Researcher: The target is 1,4-dihydroxy-2-naphthoyl-CoA hydrolase from Planctomycetota.

Target sequence: MGPFRWERRVEFCETDAAGIAHFSSLFQYMEQAEHALLRSVGASVFSHDEHSVTWPRVHVQADFLGPATFEDTVSIEVRILKIGSSSIRYGFALHGPRGPVAKGESVSVCCRRVRDPNGMVTLEKVSVPASLHSALTPYLA

Starting minibinder: GRHITLTDETFRAFEAEYREQHRFFSEAARRGDPWAQRRVAALEERYARFSEMFANYMQGMPYDD

Co-folded model of the target and the binder:
Amino acid sequence: MGPFRWERRVEFCETDAAGIAHFSSLFQYMEQAEHALLRSVGASVFSHDEHSVTWPRVHVQADFLGPATFEDTVSIEVRILKIGSSSIRYGFALHGPRGPVAKGESVSVCCRRVRDPNGMVTLEKVSVPASLHSALTPYLA
Amino acid sequence: GRHITLTDETFRAFEAEYREQHRFFSEAARRGDPWAQRRVAALEERYARFSEMFANYMQGMPYDD
């Protein structure tokens, strides 16, 4: 199966004074595309249910290849580079109307929320659910 | 090659840029400029997400079992 494809428009608030999307906005686009993939396979990105998992991002890297400007449509291709026992590594390719914008990777860790006796929520690493592992296998690069 | 990984150095650079942009737009936002208000909110959200990611990285949450 080919990569998961998602797109969005560059908004004014995401740009610098020259109208160019800031690098931190591009990382947010990658996160949003990752979440879109998860939603497309029926996975919860966030839930109040204590049995649902959450995906803290623990690593991100990217090569910035060309600018994306206000009003551009940016397409994001998402691939799964690795499914670990408790983690997923994603690969991203971002394209705009004038060519490549960025290429990146991220790692998210599968966790559940745990409420301690003081009412604070902490994160506990857990295994990637088998149903999600199966659902994501078609996107393995 | 020419890539960025989130490290202490790159997070400090991002934080410095965030503070500068936040200060710049906050004056117009306090005066009621709706475009400046949206930009401040977007900056705050991006900073919160990067700060969370950096904290997770620094805690050494293991992966690639």

Modeller: Every structure and every change in binding here is a prediction, not a measurement.

Researcher: The first step is R2Y, in the binder's opening strand. The starting design has no reliable placement on the target, so Arg2 has no known partners. Which way does binding move?

Modeller: Upward, in the prediction, and this becomes the working design. Tyr2 rests against the target's Phe64, and their backbones hydrogen-bond. Any residue could offer that backbone bond, so the advantage probably comes from pairing aromatic rings.

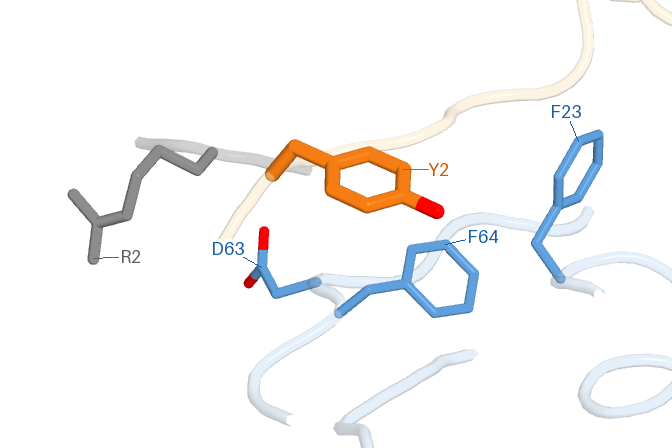
R2Y beside the target's Phe23, Asp63 and Phe64, with the old side chain gray, the new one orange and target residues blue. In every panel, a dashed line is a polar contact in that particular model; the discussion ignores those that don't recur across predictions.

Researcher: Met53, in the binder's second helix, lies against the target's Arg57 and Val60. Does M53G improve affinity?

Modeller: No, predicted affinity drops sharply, and the binder loses its defined placement. Glycine likely both removes nonpolar contact and loosens the helix.

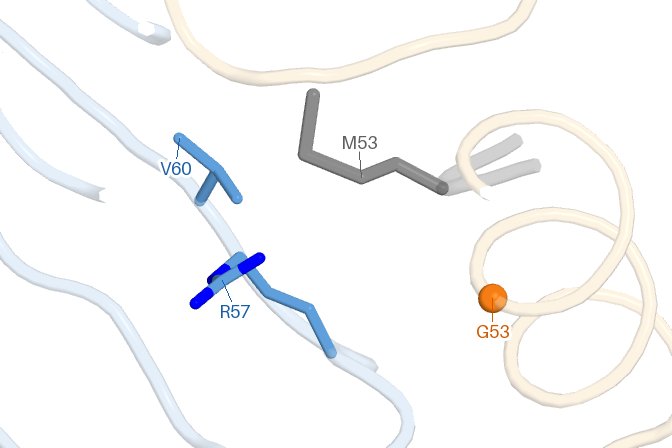
M53G with the target's Arg57 and Val60.

Researcher: The binder's His3 touches the target's Gln61 and Ala62, and hydrogen-bonds to the Ala62 backbone and to Asp63. What would you expect from H3S?

Modeller: Expect weaker binding, with no convincing complex. Serine can hydrogen-bond, but is probably too short to bridge those partners as the histidine ring does.

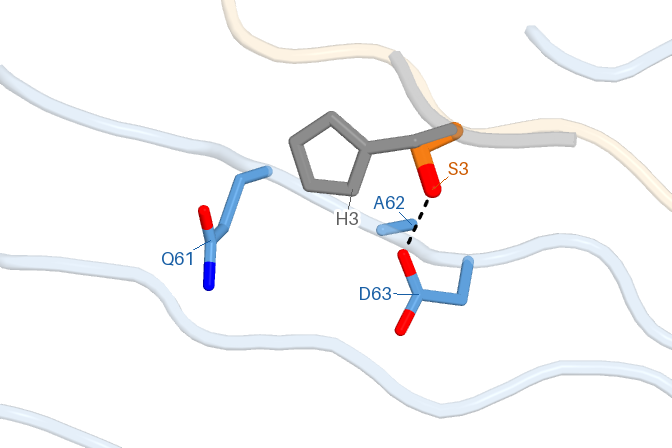
H3S with the target's Gln61, Ala62 and Asp63.

Researcher: Glu17, in the binder's first helix, leans on the target's His22 and hydrogen-bonds to it. Does E17M compromise binding?

Modeller: Yes, badly, by the prediction, and the docking becomes uncertain. Methionine has similar reach but no carboxylate, which suggests His22 needs a polar partner.

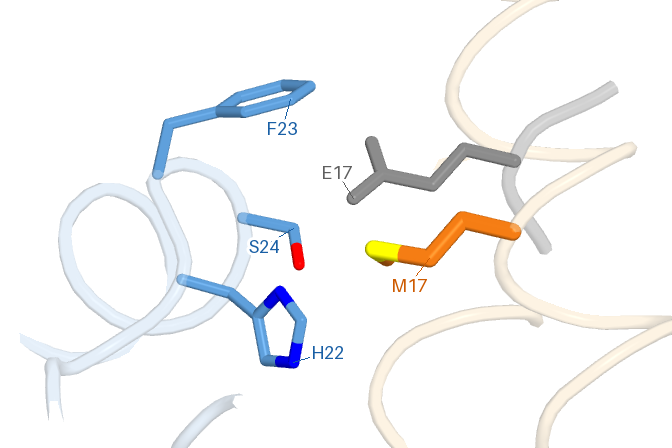
E17M with the target's His22, Phe23 and Ser24.

Researcher: The binder's Tyr2 has its ring contact and backbone bond with the target's Phe64. Where does Y2E take binding?

Modeller: Downward, as modelled, leaving no trustworthy arrangement. Glutamate, like the original arginine, puts a charge where an aromatic ring seems to fit better.

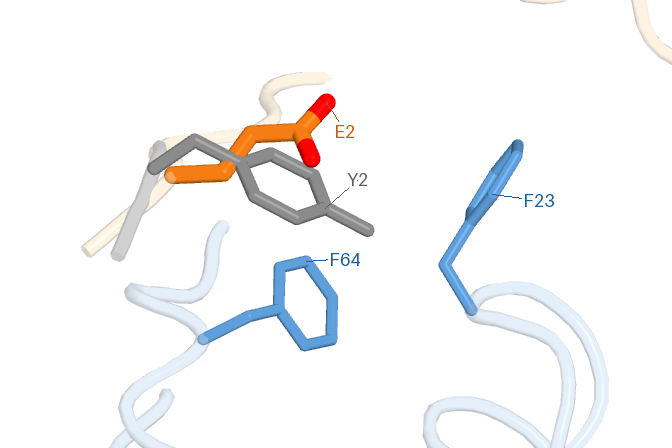
Y2E with the target's Phe23 and Phe64.

Researcher: Arg46, in the binder's second helix, hydrogen-bonds to the target's Cys13 backbone, Ser24 and Ser25, and lies against both serines and Gln28. Is affinity better with R46I?

Modeller: No, computed affinity falls steeply, and the binder finds no clear position. Isoleucine is short and nonpolar, so it presumably leaves this polar patch unsatisfied.

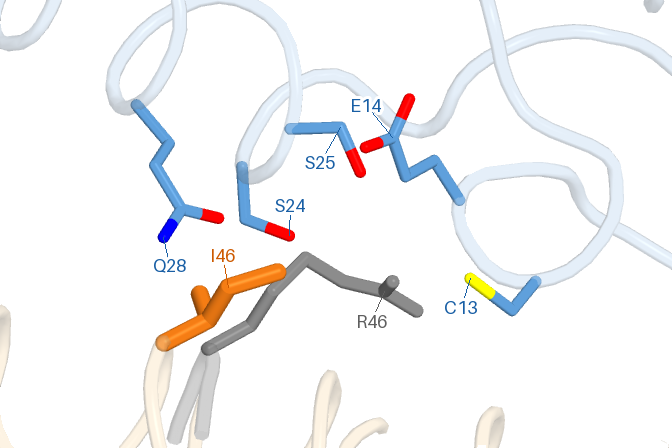
R46I with the target's Cys13, Glu14, Ser24, Ser25 and Gln28.

Researcher: Tyr57, in the loop after that helix, only grazes the target's Val58. What should I expect from Y57F?

Modeller: Expect much stronger binding, and this is now the working design. The binder's Phe57 lies along the target's Arg57, Val58, His59 and Val60. Without a hydroxyl to bury, the ring can probably settle closer to that strand.

Other contacts shift too. The binder's Arg38 gains the target's Phe12, and its Arg39 gains Thr15 and Ala17, while its Thr5 leaves Gln61 and its Arg46 leaves Ser24. The gain may partly reflect this wider reseating.

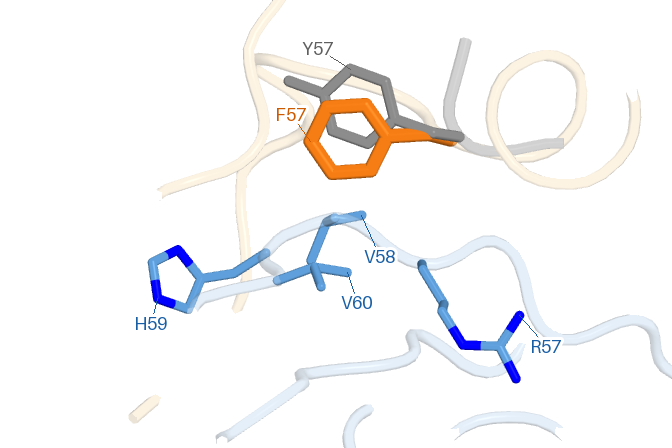
Y57F with the target's Arg57, Val58, His59 and Val60, the old binder laid onto the new pose.

Researcher: The binder's Arg46 now hydrogen-bonds to the backbone of the target's Cys13 and Thr15, and touches Cys13, Glu14 and His22. Does R46K hurt binding?

Modeller: Yes, the predicted loss is large. Lys46 bonds to the target's Ser24 and Ser25 instead, and touches Gln28. Despite some new contacts elsewhere, the binder's Phe14 loses the target's His22, and its Arg39 loses Phe12 and Thr15. Charge alone seems insufficient: arginine's broad guanidinium group can span backbone oxygens in a way lysine's amine cannot.

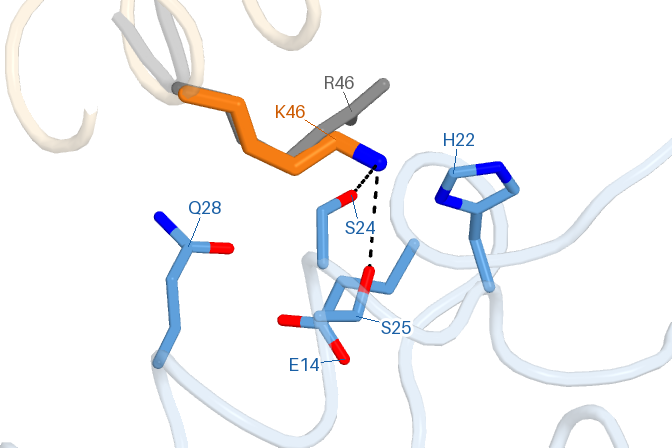
R46K with the target's Glu14, His22, Ser24, Ser25 and Gln28, the old binder laid onto the new pose.

Researcher: The binder's Tyr2 still pairs with the target's Phe64. In which direction does Y2F move binding?

Modeller: Neither; the prediction stays about flat, so Tyr2 remains. Phenylalanine keeps the Phe64 contact and backbone bond, and also reaches the target's Phe23. The ring appears to matter, and the hydroxyl very little.

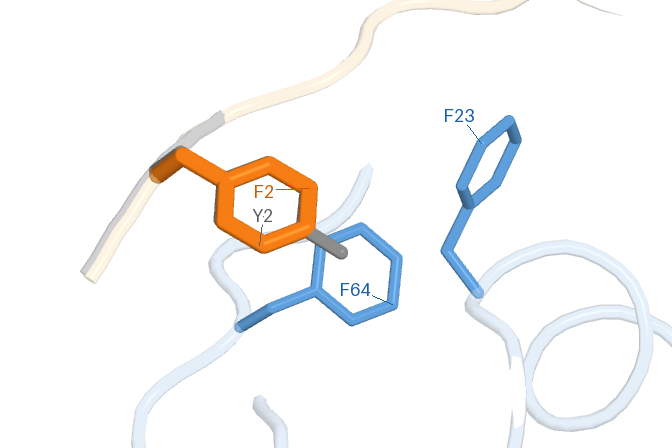
Y2F with the target's Phe23 and Phe64.

Researcher: Ile4, on the same binder strand, nestles against the target's Phe23, Phe27 and Phe64, with a backbone bond to Ala62. Does I4N raise affinity?

Modeller: No, modelled affinity drops. Asn4 keeps the backbone bond and still touches Phe27 and Phe64, but loses Phe23. A polar amide is probably a poor filling for this aromatic pocket.

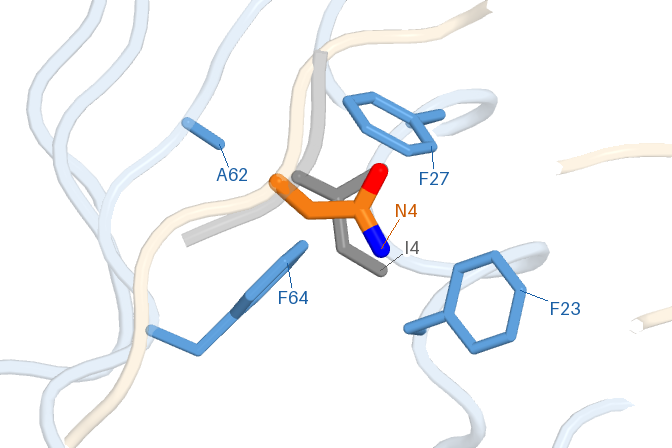
I4N with the target's Phe23, Phe27, Ala62 and Phe64.

Researcher: Ala42, in the binder's second helix, sits against the target's Phe12 and Cys13. What do you anticipate for A42W?

Modeller: Expect far weaker binding. Trp42 touches the same residues, but the binder's Arg38 and Arg39 lose Phe12, and Arg39 also loses its hydrogen bond to the target's Thr15. The bulky ring likely wedges the helix away.

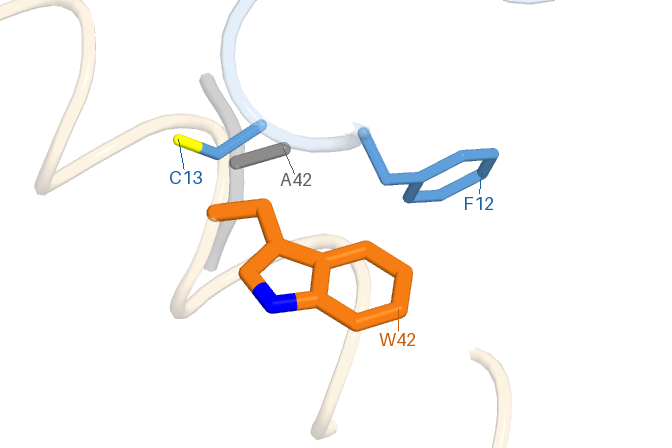
A42W with the target's Phe12 and Cys13.

Researcher: Met61, in the binder's tail, covers the target's Val58, Val109 and Cys111. Does M61W compromise binding?

Modeller: No, it is predicted to roughly match the working design, which keeps Met61. Trp61 retains those contacts and adds the target's Leu123, but the binder's Met58 loses that same leucine. There seems to be room for bulk, with one contact traded for another.

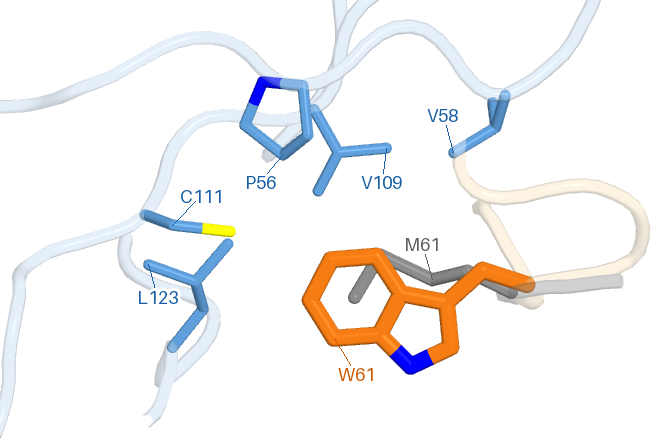
M61W with the target's Pro56, Val58, Val109, Cys111 and Leu123.

Researcher: Glu45, in the binder's second helix, touches the target's Cys13. Which way does E45K shift binding?

Modeller: It stays roughly level in the prediction, and Glu45 stays. Lys45 also touches Cys13. Since reversing the charge does so little, the contact probably relies on the side chain's hydrocarbon stem.

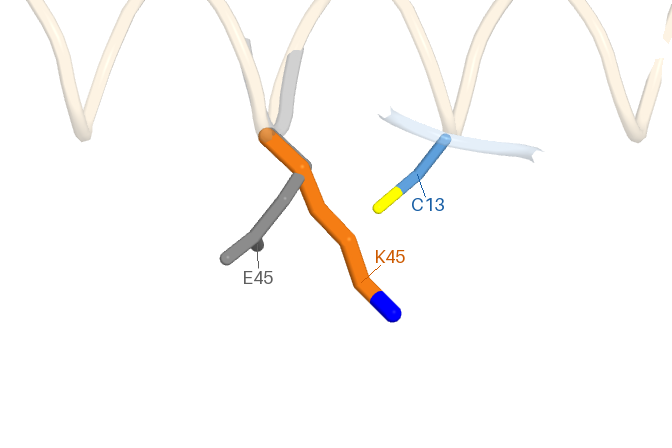
E45K with the target's Cys13.

Researcher: Tyr63, in the binder's tail, rests on the target's Val58 and Val107. Does Y63E improve affinity?

Modeller: No, predicted affinity plunges, and no dependable complex emerges. Those valines offer a carboxylate nothing to bond with, so replacing their aromatic cover with a charge is likely costly.

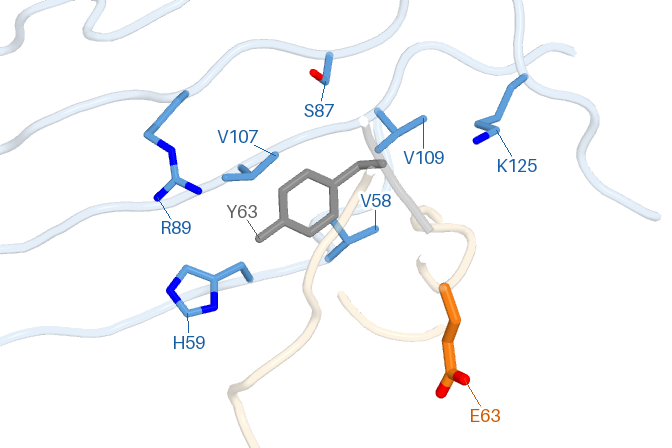
Y63E near the target's Val58, His59, Ser87, Arg89, Val107, Val109 and Lys125, the variant laid onto the earlier design's pose.

Researcher: The binder's last residue, Asp65, just brushes the target's Lys82 and Arg89. What would D65E do?

Modeller: Expect roughly unchanged binding, so Asp65 is retained. Glu65 makes a salt bridge with Arg89, and its backbone hydrogen-bonds to Lys82. These bring no clear benefit, perhaps because a chain end is mobile and water competes for the charges.

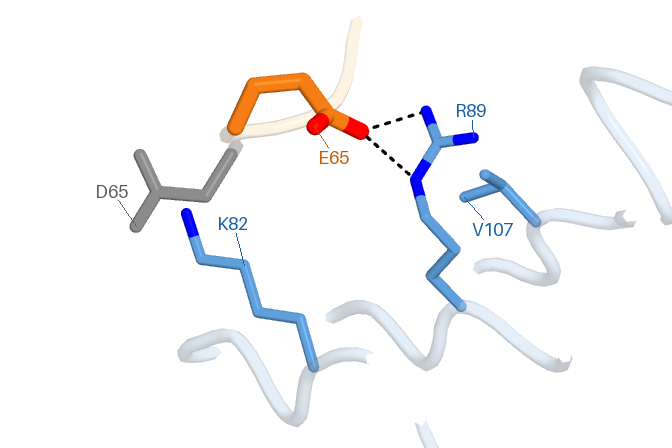
D65E with the target's Lys82, Arg89 and Val107.

Researcher: The binder's Arg46 holds the target's backbone at Cys13 and Thr15, alongside Glu14 and His22. Does R46Y set binding back?

Modeller: Yes, it is computed to be weaker. Tyr46 touches His22 and hydrogen-bonds to the target's Ser24, but the bonds to the backbone disappear, as does the one from the binder's Arg39 to Thr15. Tyrosine costs less than isoleucine or lysine, yet apparently none reproduces arginine's hydrogen bonding.

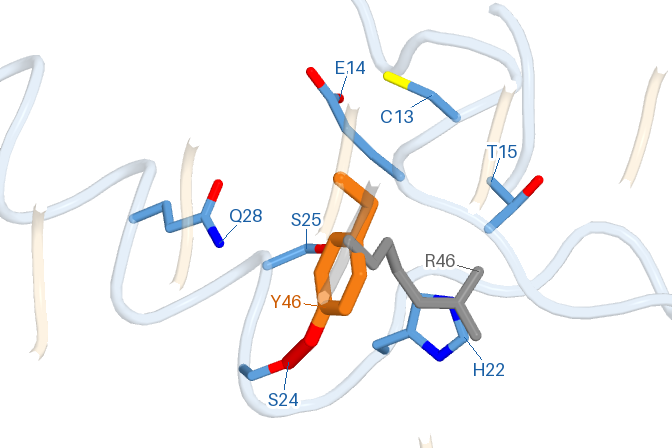
R46Y with the target's Cys13, Glu14, Thr15, His22, Ser24, Ser25 and Gln28.

Researcher: One helical turn along, the binder's Arg49 forms a salt bridge with the target's Glu14, and its backbone bonds to Gln28. Where does binding go with R49M?

Modeller: Downward, the prediction says. Met49 lies against the target's Phe27, Gln28 and Glu31, without the salt bridge. The binder's Arg38 and Ala42 also leave the target's Phe12, so the charge pair may help hold the helix in place.

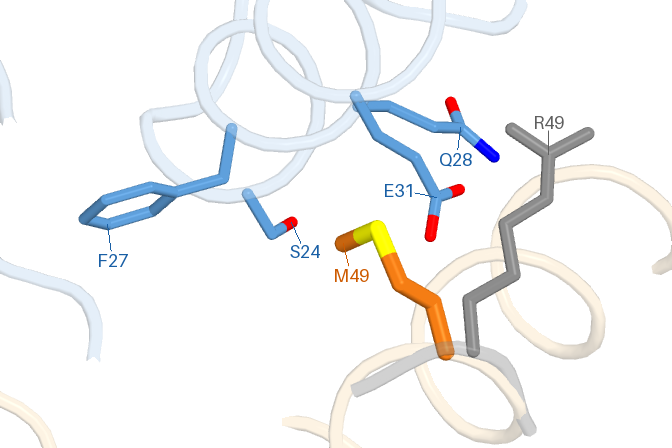
R49M with the target's Ser24, Phe27, Gln28 and Glu31, the old binder laid onto the new pose.

Researcher: Returning to the binder's Tyr63, on the target's Val58 and Val107, does Y63D help affinity?

Modeller: No, modelled affinity drops heavily, and the placement becomes unreliable. Aspartate fares like glutamate, consistent with a patch that prefers nonpolar cover to an acid of either length.

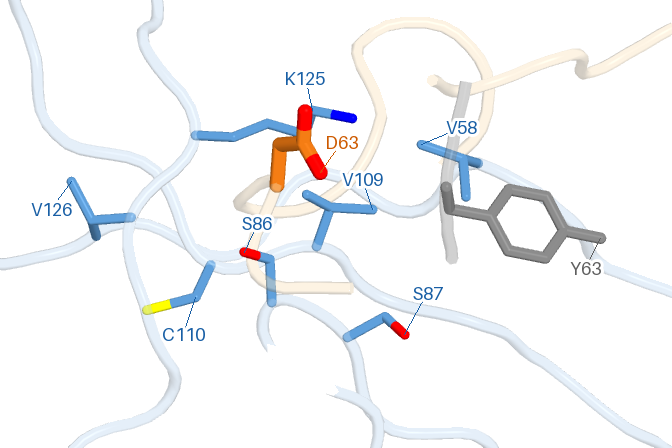
Y63D near the target's Val58, Ser86, Ser87, Val109, Cys110, Lys125 and Val126, the variant laid onto the earlier design's pose.

Researcher: Arg38, in the binder's second helix, leans on the target's Phe12. What do you expect of R38Y?

Modeller: Expect about the same binding, so Arg38 remains. Tyr38 touches Phe12 too. Both side chains offer a flat face, which may be all this contact needs.

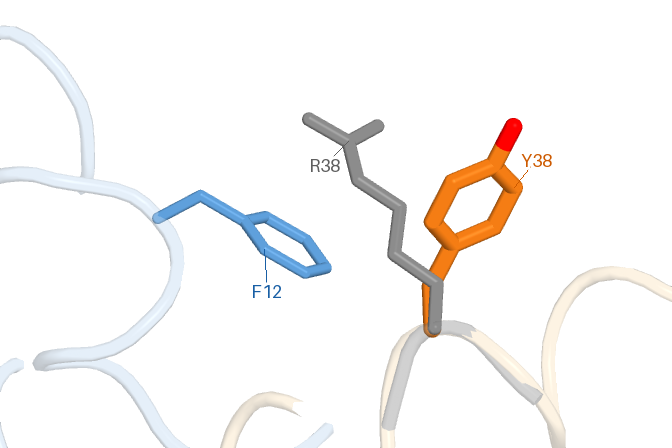
R38Y with the target's Phe12.

Researcher: Which design is best overall?

Modeller: The one carrying R2Y and Y57F. It is predicted to bind far better than the start, with a confidently modelled interface.

Final sequence: GYHITLTDETFRAFEAEYREQHRFFSEAARRGDPWAQRRVAALEERYARFSEMFANFMQGMPYDD

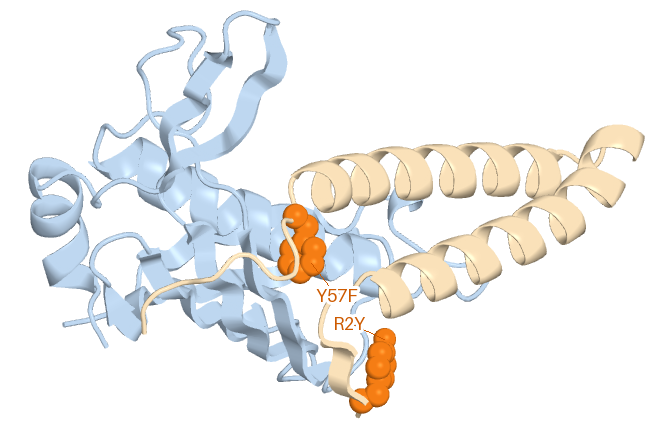
The whole final complex, with the target pale blue, the binder pale orange and the side chains that differ from the start as orange spheres.

Researcher: What does this target want from a binder?

Modeller: The predictions favor a binder strand paired with the target's Ala62 to Phe64: an aromatic ring at binder position 2, histidine at 3, and a nonpolar residue such as isoleucine at 4 among the target's phenylalanines.

In the helices, they favor Glu17 facing the target's His22, Arg46 bonding to its Cys13 and Thr15 backbone, and Arg49 opposite its Glu14. Binder position 42 does best small, and 53 with methionine, which ends up against the target's Phe27, Gln28 and Glu31.

In the tail, they favor phenylalanine over tyrosine at 57, along the target's Arg57 to Val60, a large nonpolar residue at 61, and Tyr63 over the target's valines. Binder positions 38, 45 and 65 tolerate the substitutions tried.

Avoid charges at 2, acids at 63, a polar residue at 4, bulk at 42 and glycine at 53, and avoid giving up the polar bonds at 3, 17, 46 and 49.